Biochemist: The target is the Na+-translocating membrane potential-generating system MpsC domain-containing protein from an unclassified Nostoc.

Target sequence: MNLDIFIQELTETIKSGTEEGILKLIYFSDNAFEEFNNLGGGNVFKKMLVLPFISFKDKDLQVTISEVKLSESDRERFLKKLADKVQLECIANLTYQDKYTNISVSAPIGKIDDIYKLVFF

Starting nanobody, numbered sequentially: QVQLQESGGGSVQAGGSLRLSCVASGSTLGSMTLDWYRQAPGKQRELVAGILGKEHPVYGDFVKGRFTISRDNAKNTVYLQMDSLKPEDTAVYYCAAWEMRFGDPKILYWGHGTQVTVSS

The predicted pose of the binder on its target:
């Protein structure tokens, strides 16, 4: 599977609006969102991430691709959490805005054992 | 630079209601999301509510349907309607702005907080 096919699959899966479908395309690092979990307990932030995707089945979520450009702090965190597990390919930028909704999420697309995933950590 | 200002706190009897507001000012809020947190005396700060779209608000487990978060992007404002208040809801309520960049969520700004006190 190449990158363009994964991006198409991600877009189609968002349009289907199923939590299970979206979660299959995501890789969460070990202890993903640990700092936020301490503020709310449990997996509240994983739900907060996935629920907006479900609401876009009838809406135009914009998916744009950019090169991997890391600040020094982002590089340090990536290297500590993911470097041996994930080969970075690009950045997916997911955006949608109206009067009540403001979604702006960026996350790497990377390969893990030759399988593309949208990566969160 | 973004500044967050909470308002609407105060004292109320158990069973009462309050409505909090958080207004963001300064630089463009664009990529950031506003959430509500609270901190009771002697306790850690905890998530109360977050919202990205009106169909899918998220609440801390303790809310149990009593609070409602809403958002007005034109006013850079997020609201928290608190109904059926209990003494254990007594806390300082904070607004926070966070973003998800490079797959890594970060809180970038905190408001100064507004006190909510619920008497039995």

Structural biologist: Every structure and binding outcome here is computed rather than measured.

Biochemist: The first design makes H56K and F102Y. In the binder, CDR2's His56 touches target Leu51 and Ser55, while CDR3's Phe102 sits among target Leu70, Phe78, Leu88, Ile91, Pro108 and Phe121. How is the favourability of binding affected?

Structural biologist: It is predicted to go down, so the start remains the reference. Lys56 only grazes target Leu51, and Tyr102 packs against just Leu70 and Ile91. That greasy pocket may resist a hydroxyl, though either edit could be responsible.

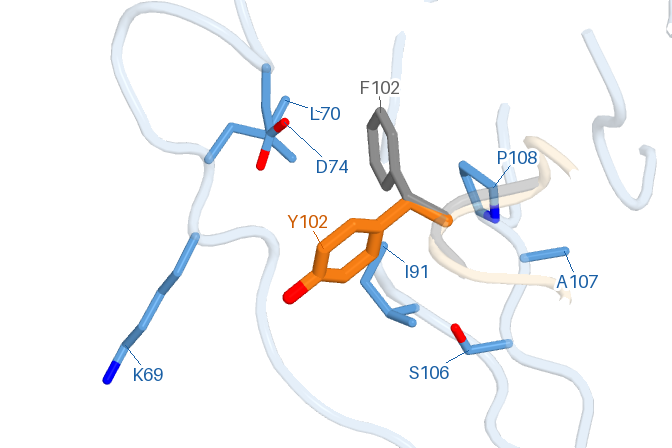
F102Y, old side chain gray and new orange, with target residues including Leu70, Ile91 and Ser106 in blue. Only one of the repeated predictions is pictured each time, with dashes for its possible hydrogen bonds; the text follows the consensus of the predictions, so the two can differ.

Biochemist: Next come L34M, F102G, D104E and P105L. Binder Leu34 has no steady contact, Phe102 fills that pocket, Asp104 pairs with target Arg77, and Pro105 touches target Phe33 and Phe36. Is this bad news for binding?

Structural biologist: No, it's predicted good news, and this becomes the reference. The pose shifts, and Leu105 meets target Phe36, Phe45, Leu49 and Phe120. Gly102 vacates the pocket, Glu104 keeps the salt bridge, and Met34 makes no steady contact. Leucine's hydrophobic packing may outweigh the lost ring, but no edit is isolated.

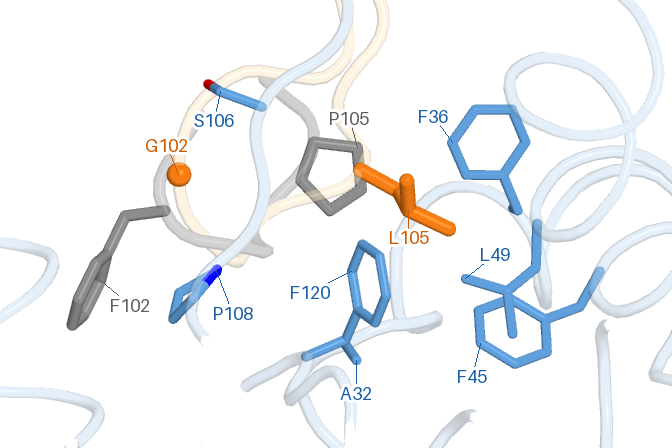
F102G and P105L with target Phe36, Phe45, Leu49, Ser106 and Phe120.

Biochemist: Now D35N, I51P, G103S and L105V. Binder Asp35 and Ile51 graze target Met48 and Leu51 respectively, Gly103 hydrogen-bonds to target Phe121's backbone, and Leu105 occupies that hydrophobic patch. Tighter or looser than the reference?

Structural biologist: Far looser in the prediction, with no reliable pose to inspect. Proline may distort CDR2, or serine may disturb the backbone pairing.

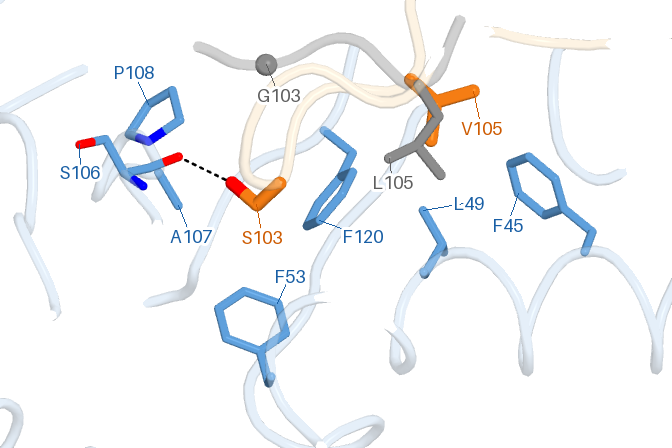
L105V and G103S with target Phe45, Leu49, Ser106 and Phe120.

Biochemist: Binder Ser31, in CDR1, brushes target Asn102 and Ser104, while Glu104 pairs with target Arg77 near the like-charged Asp74. What's the likely effect of S31G and E104Q?

Structural biologist: A predicted loss. Gly31 remains peripheral, and Gln104 touches target Asp74 and Phe121 and hydrogen-bonds to Arg77. Giving up the salt bridge may cost something in this setting.

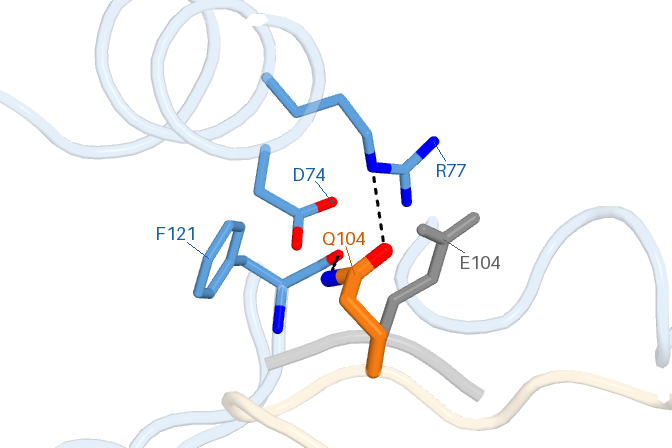
E104Q with target Asp74, Arg77 and Phe121.

Biochemist: What verdict would you give D35E, E104D and L105F? The old residues meet the target at Met48, Arg77 and the Phe36 patch, respectively.

Structural biologist: Very unfavourable; predicted binding falls sharply. Glu35 rests against target Met48, Asp104 keeps the salt bridge, and Phe105 loses target Phe45. The ring may fit poorly, or a charge beside methionine may be costly.

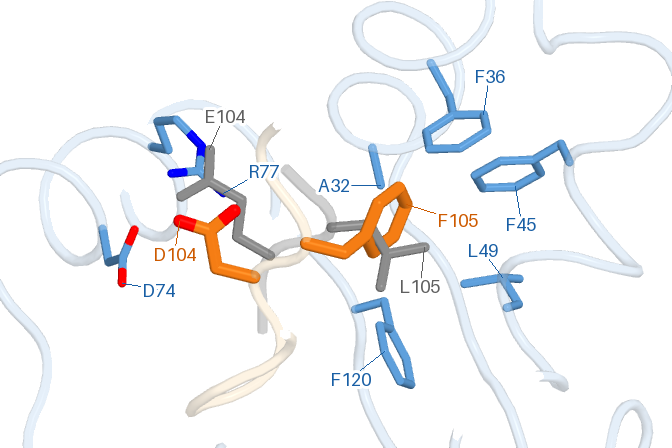
L105F and E104D with target Phe36, Phe45, Asp74 and Arg77.

Biochemist: Take W98L, M100I and E104Q in CDR3. Trp98 touches target Phe36, Met48 and Pro52; Met100 touches target Pro52, Phe53, Val105 and Phe120; Glu104 lies by target Asp74 and Arg77. What happens to the favourability of binding?

Structural biologist: It goes up in the prediction, making this the reference. Leu98 retains target Phe36 and Met48, Ile100 trades target Phe53 for Leu49, and Gln104 hydrogen-bonds to target Asp74. Binder Gly102 and Gly103 gain backbone pairing with target Ser106, suggesting a better-seated loop. E104Q also appears in a losing design, so its value may depend on its neighbours.

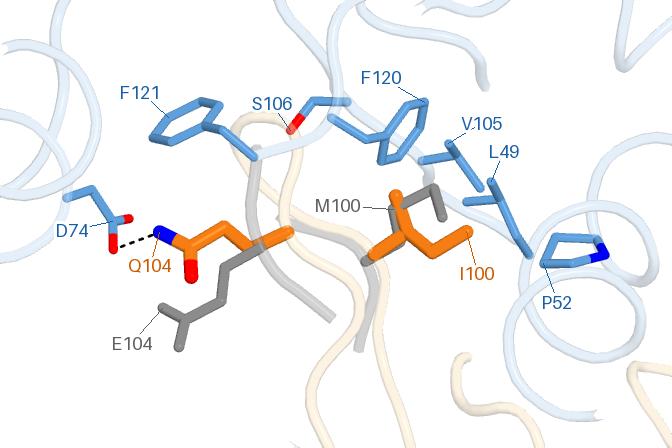
M100I and E104Q with target Leu49, Pro52, Asp74 and Phe120.

Biochemist: Binder Ser31 now lies against target Asn102, and Ile107 against target Phe36. Are S31D and I107V bad news?

Structural biologist: Yes, very bad for predicted binding. Both positions keep their partners, and Asp31 adds a backbone hydrogen bond. However, binder Leu98, Ile100 and Gln104 lose target Met48, Phe120 and Asp74 respectively, so CDR3 may be unsettled.

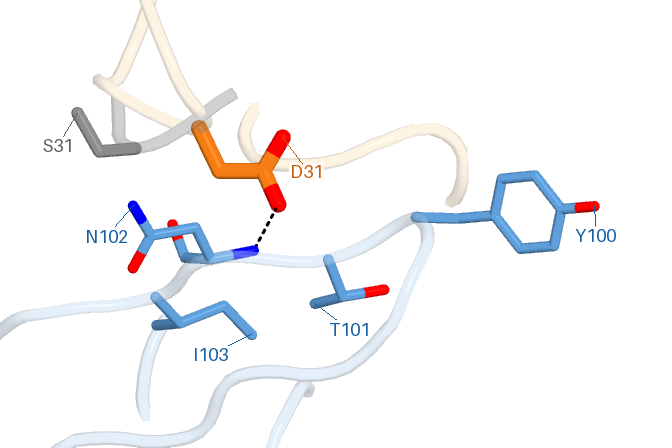
S31D with target Tyr100, Thr101, Asn102 and Ile103.

Biochemist: Consider G50R, L52E and L105F. Binder Gly50 skims target Met48 and Leu51; Leu52 touches target Leu51, Pro52, Ser55 and Ile103; Leu105 fills the Phe36 patch. Tighter or looser?

Structural biologist: Much looser, as modelled, and no dependable pose emerges. Charges facing a largely hydrophobic surface are plausible culprits, as is the bulkier Phe105.

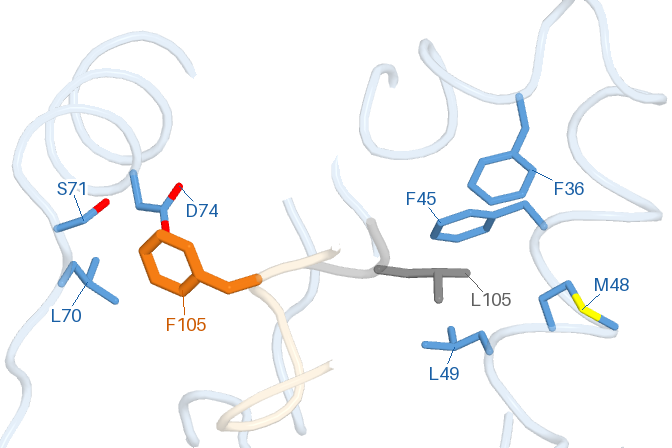
L105F laid onto the reference's pose, with target Phe36, Phe45, Met48 and Leu49.

Biochemist: What should I expect from S31G, I51A, V58S and G102A? Binder Ser31 touches target Asn102, Ile51 and Val58 border target Leu51, and Gly102 bonds to target Ser106.

Structural biologist: An expected loss in binding. The pose shifts; Ala102 keeps its bonds, but Gly31 and Ser58 make only glancing contacts and Ala51 has no steady one. Thinner CDR2 packing may be responsible.

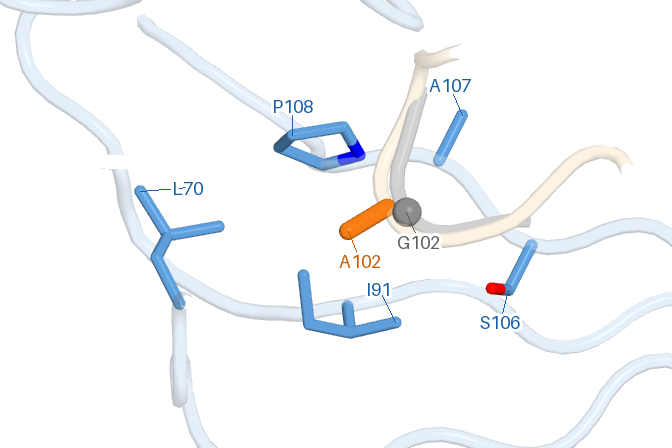
G102A with target Leu70, Ile91, Ser106 and Pro108.

Biochemist: Binder Gly103 pairs with the backbones of target Ser106 and Phe121, and Gln104 bonds to target Asp74. Your verdict on G103I and Q104V?

Structural biologist: Strongly unfavourable for predicted binding, with no trustworthy placement. Isoleucine may crowd the paired backbones, and valine's side chain cannot hydrogen-bond.

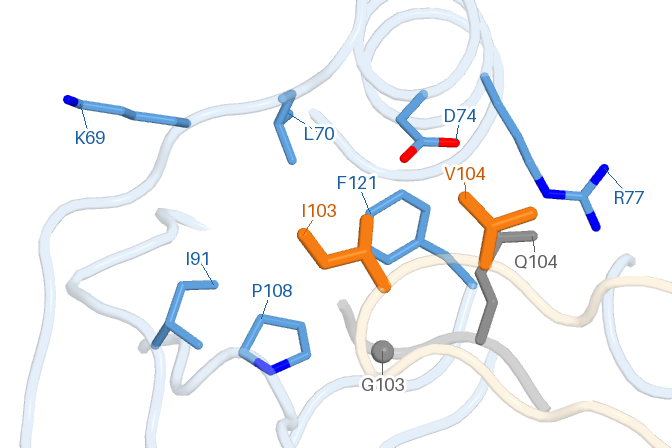
G103I and Q104V with target Asp74, Arg77, Pro108 and Phe121.

Biochemist: V58Y and G103T replace the valine against target Leu51 and that same backbone-pairing glycine. How does binding respond?

Structural biologist: Its computed favourability drops steeply, and the pose is uncertain. Position 103 may lack room for a side chain, although tyrosine's bulk could contribute.

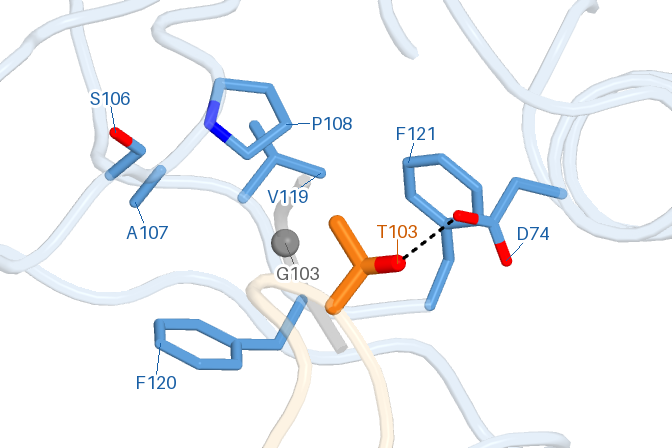
G103T with target Ser106, Pro108 and Phe121.

Biochemist: Are S31D, G50F and G103P bad news? Binder Ser31 meets target Asn102, Gly50 skims target Met48 and Leu51, and Gly103 makes those backbone bonds.

Structural biologist: Yes, predicted binding is far weaker, without a settled pose. Proline lacks glycine's amide hydrogen and flexibility, which could break the pairing, and Phe50 may clash.

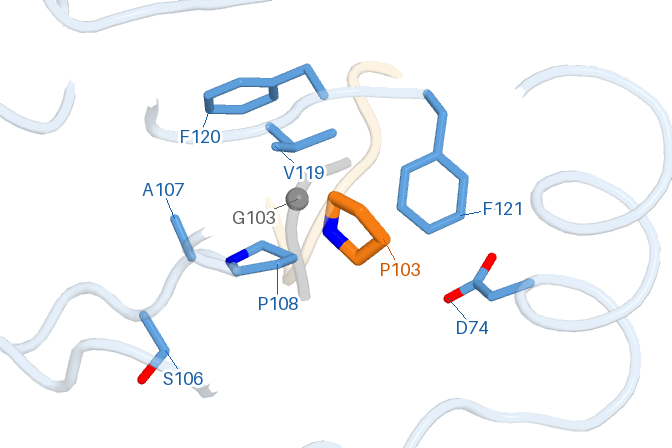
G103P with target Ser106, Phe120 and Phe121.

Biochemist: G102S and Q104F alter the residues bonded to target Ser106 and Asp74. Is this design tighter or looser?

Structural biologist: Far looser by prediction, with no clear docking. Phenylalanine cannot replace glutamine's hydrogen bond, and serine might change the loop's shape.

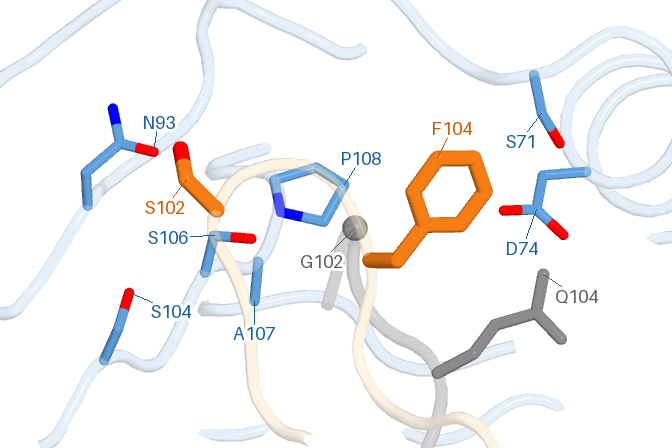
Q104F and G102S laid onto the reference's pose, with target Asp74 and Ser106.

Biochemist: Now G30S, L52E, E55A and K106S. Binder Gly30 brushes target Thr101 and Asn102, and Leu52 sits by target Pro52. Binder Glu55 and Lys106 form salt bridges with target Lys59 and Asp74. The likely effect?

Structural biologist: A large predicted loss, leaving the contacts unknown. Putting charge into a hydrophobic contact while removing salt bridges could explain it.

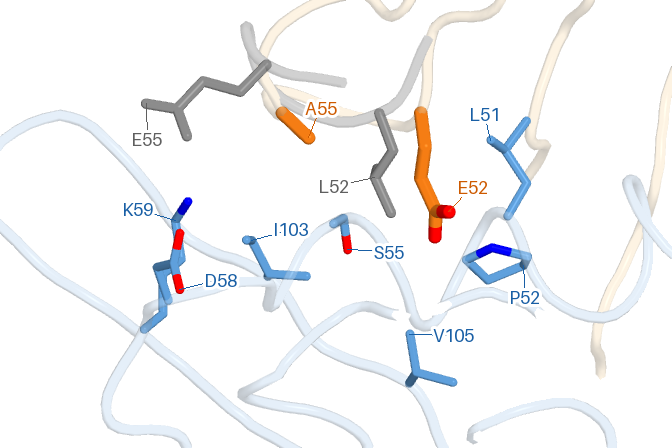
L52E and E55A with target Pro52, Asp58, Lys59 and Ile103.

Biochemist: How would you judge L52W and L105E, which replace the leucines against the target's Pro52 and Phe36 patches?

Structural biologist: Very unfavourable; modelled binding plunges and no convincing pose appears. Burying glutamate is probably costly, and tryptophan may be too large.

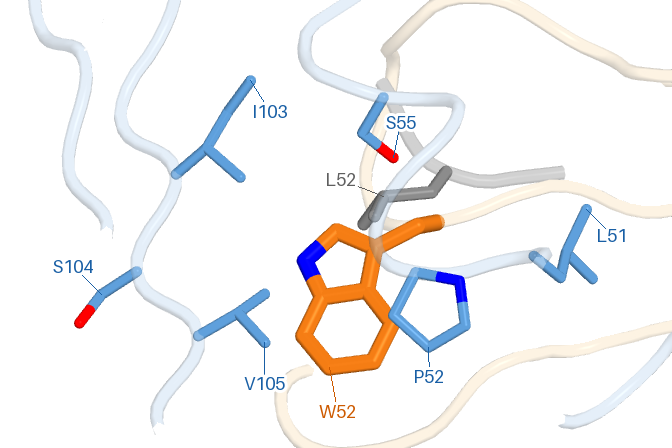
L52W with target Leu51, Pro52, Ser55 and Ile103.

Biochemist: G30T and L105S change the glycine near target Asn102 and the leucine on the Phe36 patch. How is favourability affected?

Structural biologist: It is predicted to fall a long way. Thr30 has no steady contact, Ser105 only skims the patch, and binder Tyr37 and Arg45 lose target Leu39. Serine seems too small and polar here.

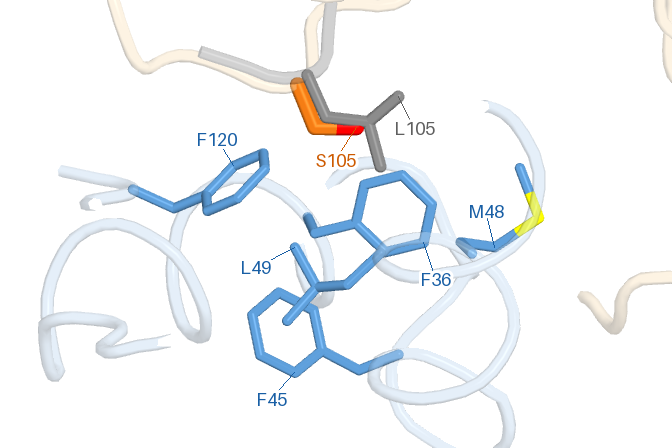
L105S with target Phe36, Phe45, Met48, Leu49 and Phe120.

Biochemist: In CDR1, Ser31 touches target Asn102, while Met32 has no steady partner. Are S31G and M32Y bad news?

Structural biologist: No, predicted binding improves, and this becomes the reference. Gly31 grazes target Asn102 and Ile103, and Tyr32 has no steady contact. Binder Asn73 and Ala74 settle against target Tyr100, while binder Glu55 loses its salt bridge. The contacts don't clearly explain the gain, and S31G also occurs in losing designs.

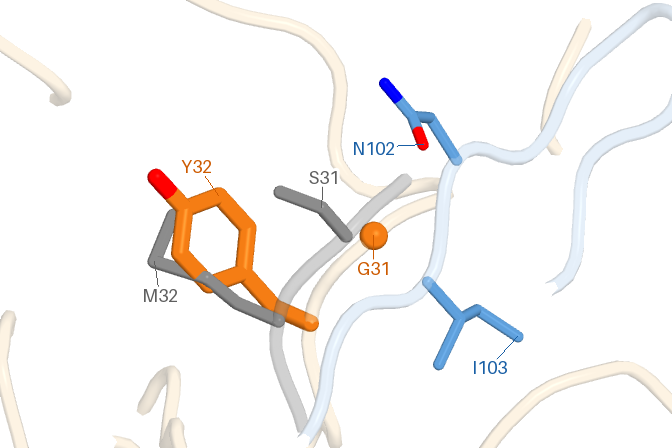
S31G and M32Y with target Asn102 and Ile103.

Biochemist: Take P57T, R101K and K106R. Binder Pro57 and Lys106 have no steady contact in this reference, and Arg101 brushes target Ser106. Tighter or looser?

Structural biologist: Looser, as predicted, so the reference stays. Thr57 grazes target Leu51, Lys101 still brushes target Ser106, and Arg106 gains a salt bridge with target Asp74. Lost contacts from binder Leu52 to target Ser55 and binder Ala74 to target Tyr100 may outweigh that bridge.

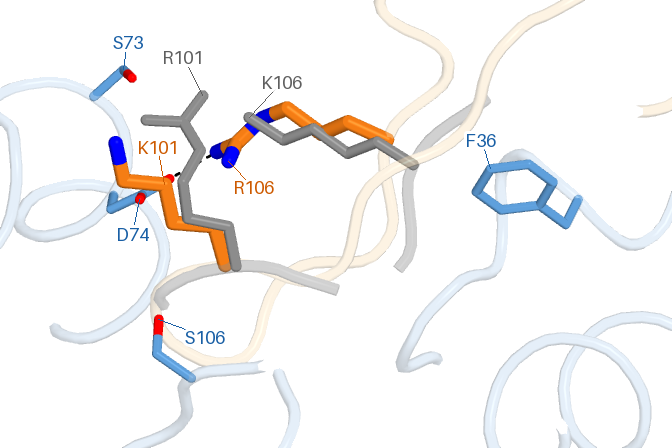
K106R and R101K with target Phe36, Ser73, Asp74 and Ser106.

Biochemist: Which design is best overall?

Structural biologist: The one carrying S31G, M32Y, L34M, W98L, M100I, F102G, D104Q and P105L. It is predicted to bind far better than the start, with a confidently modelled interface.

Its sequence: QVQLQESGGGSVQAGGSLRLSCVASGSTLGGYTMDWYRQAPGKQRELVAGILGKEHPVYGDFVKGRFTISRDNAKNTVYLQMDSLKPEDTAVYYCAALEIRGGQLKILYWGHGTQVTVSS

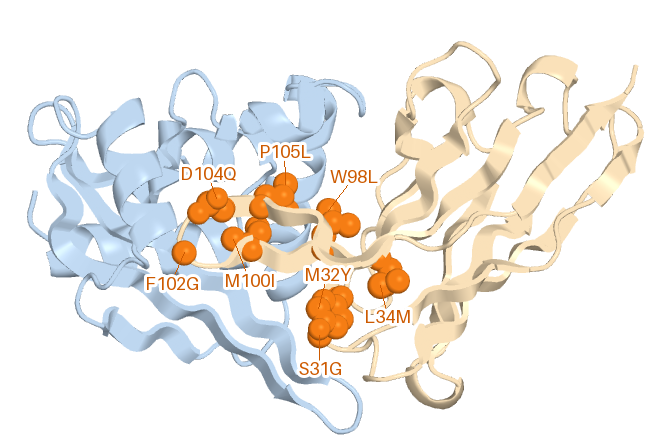
The whole final complex, target pale blue and binder pale orange, with side chains that differ from the start as orange spheres.

Biochemist: What does this target want from a binder?

Structural biologist: The predictions favour medium-sized aliphatic side chains against its hydrophobic helical surface: binder Leu98, Ile100, Leu105 and Ile107 around target Phe36, Met48 and Leu49, and binder Leu52 and Val58 around target Pro52 and Leu51. They favour glycines at binder positions 102 and 103 for backbone pairing with the target's Ser106 strand and, in that loop, Gln104 facing target Asp74. Framework Tyr37, Arg45 and Trp110 cover target Leu39.

Because the edits come in groups, individual blame is uncertain. Still, the predictions argue against replacing binder Gly103, enlarging Gly50, or exchanging Leu52 or Leu105 for charged or aromatic residues. Designs that shrink Leu105 fare badly too, and an added salt bridge need not make up for lost packing.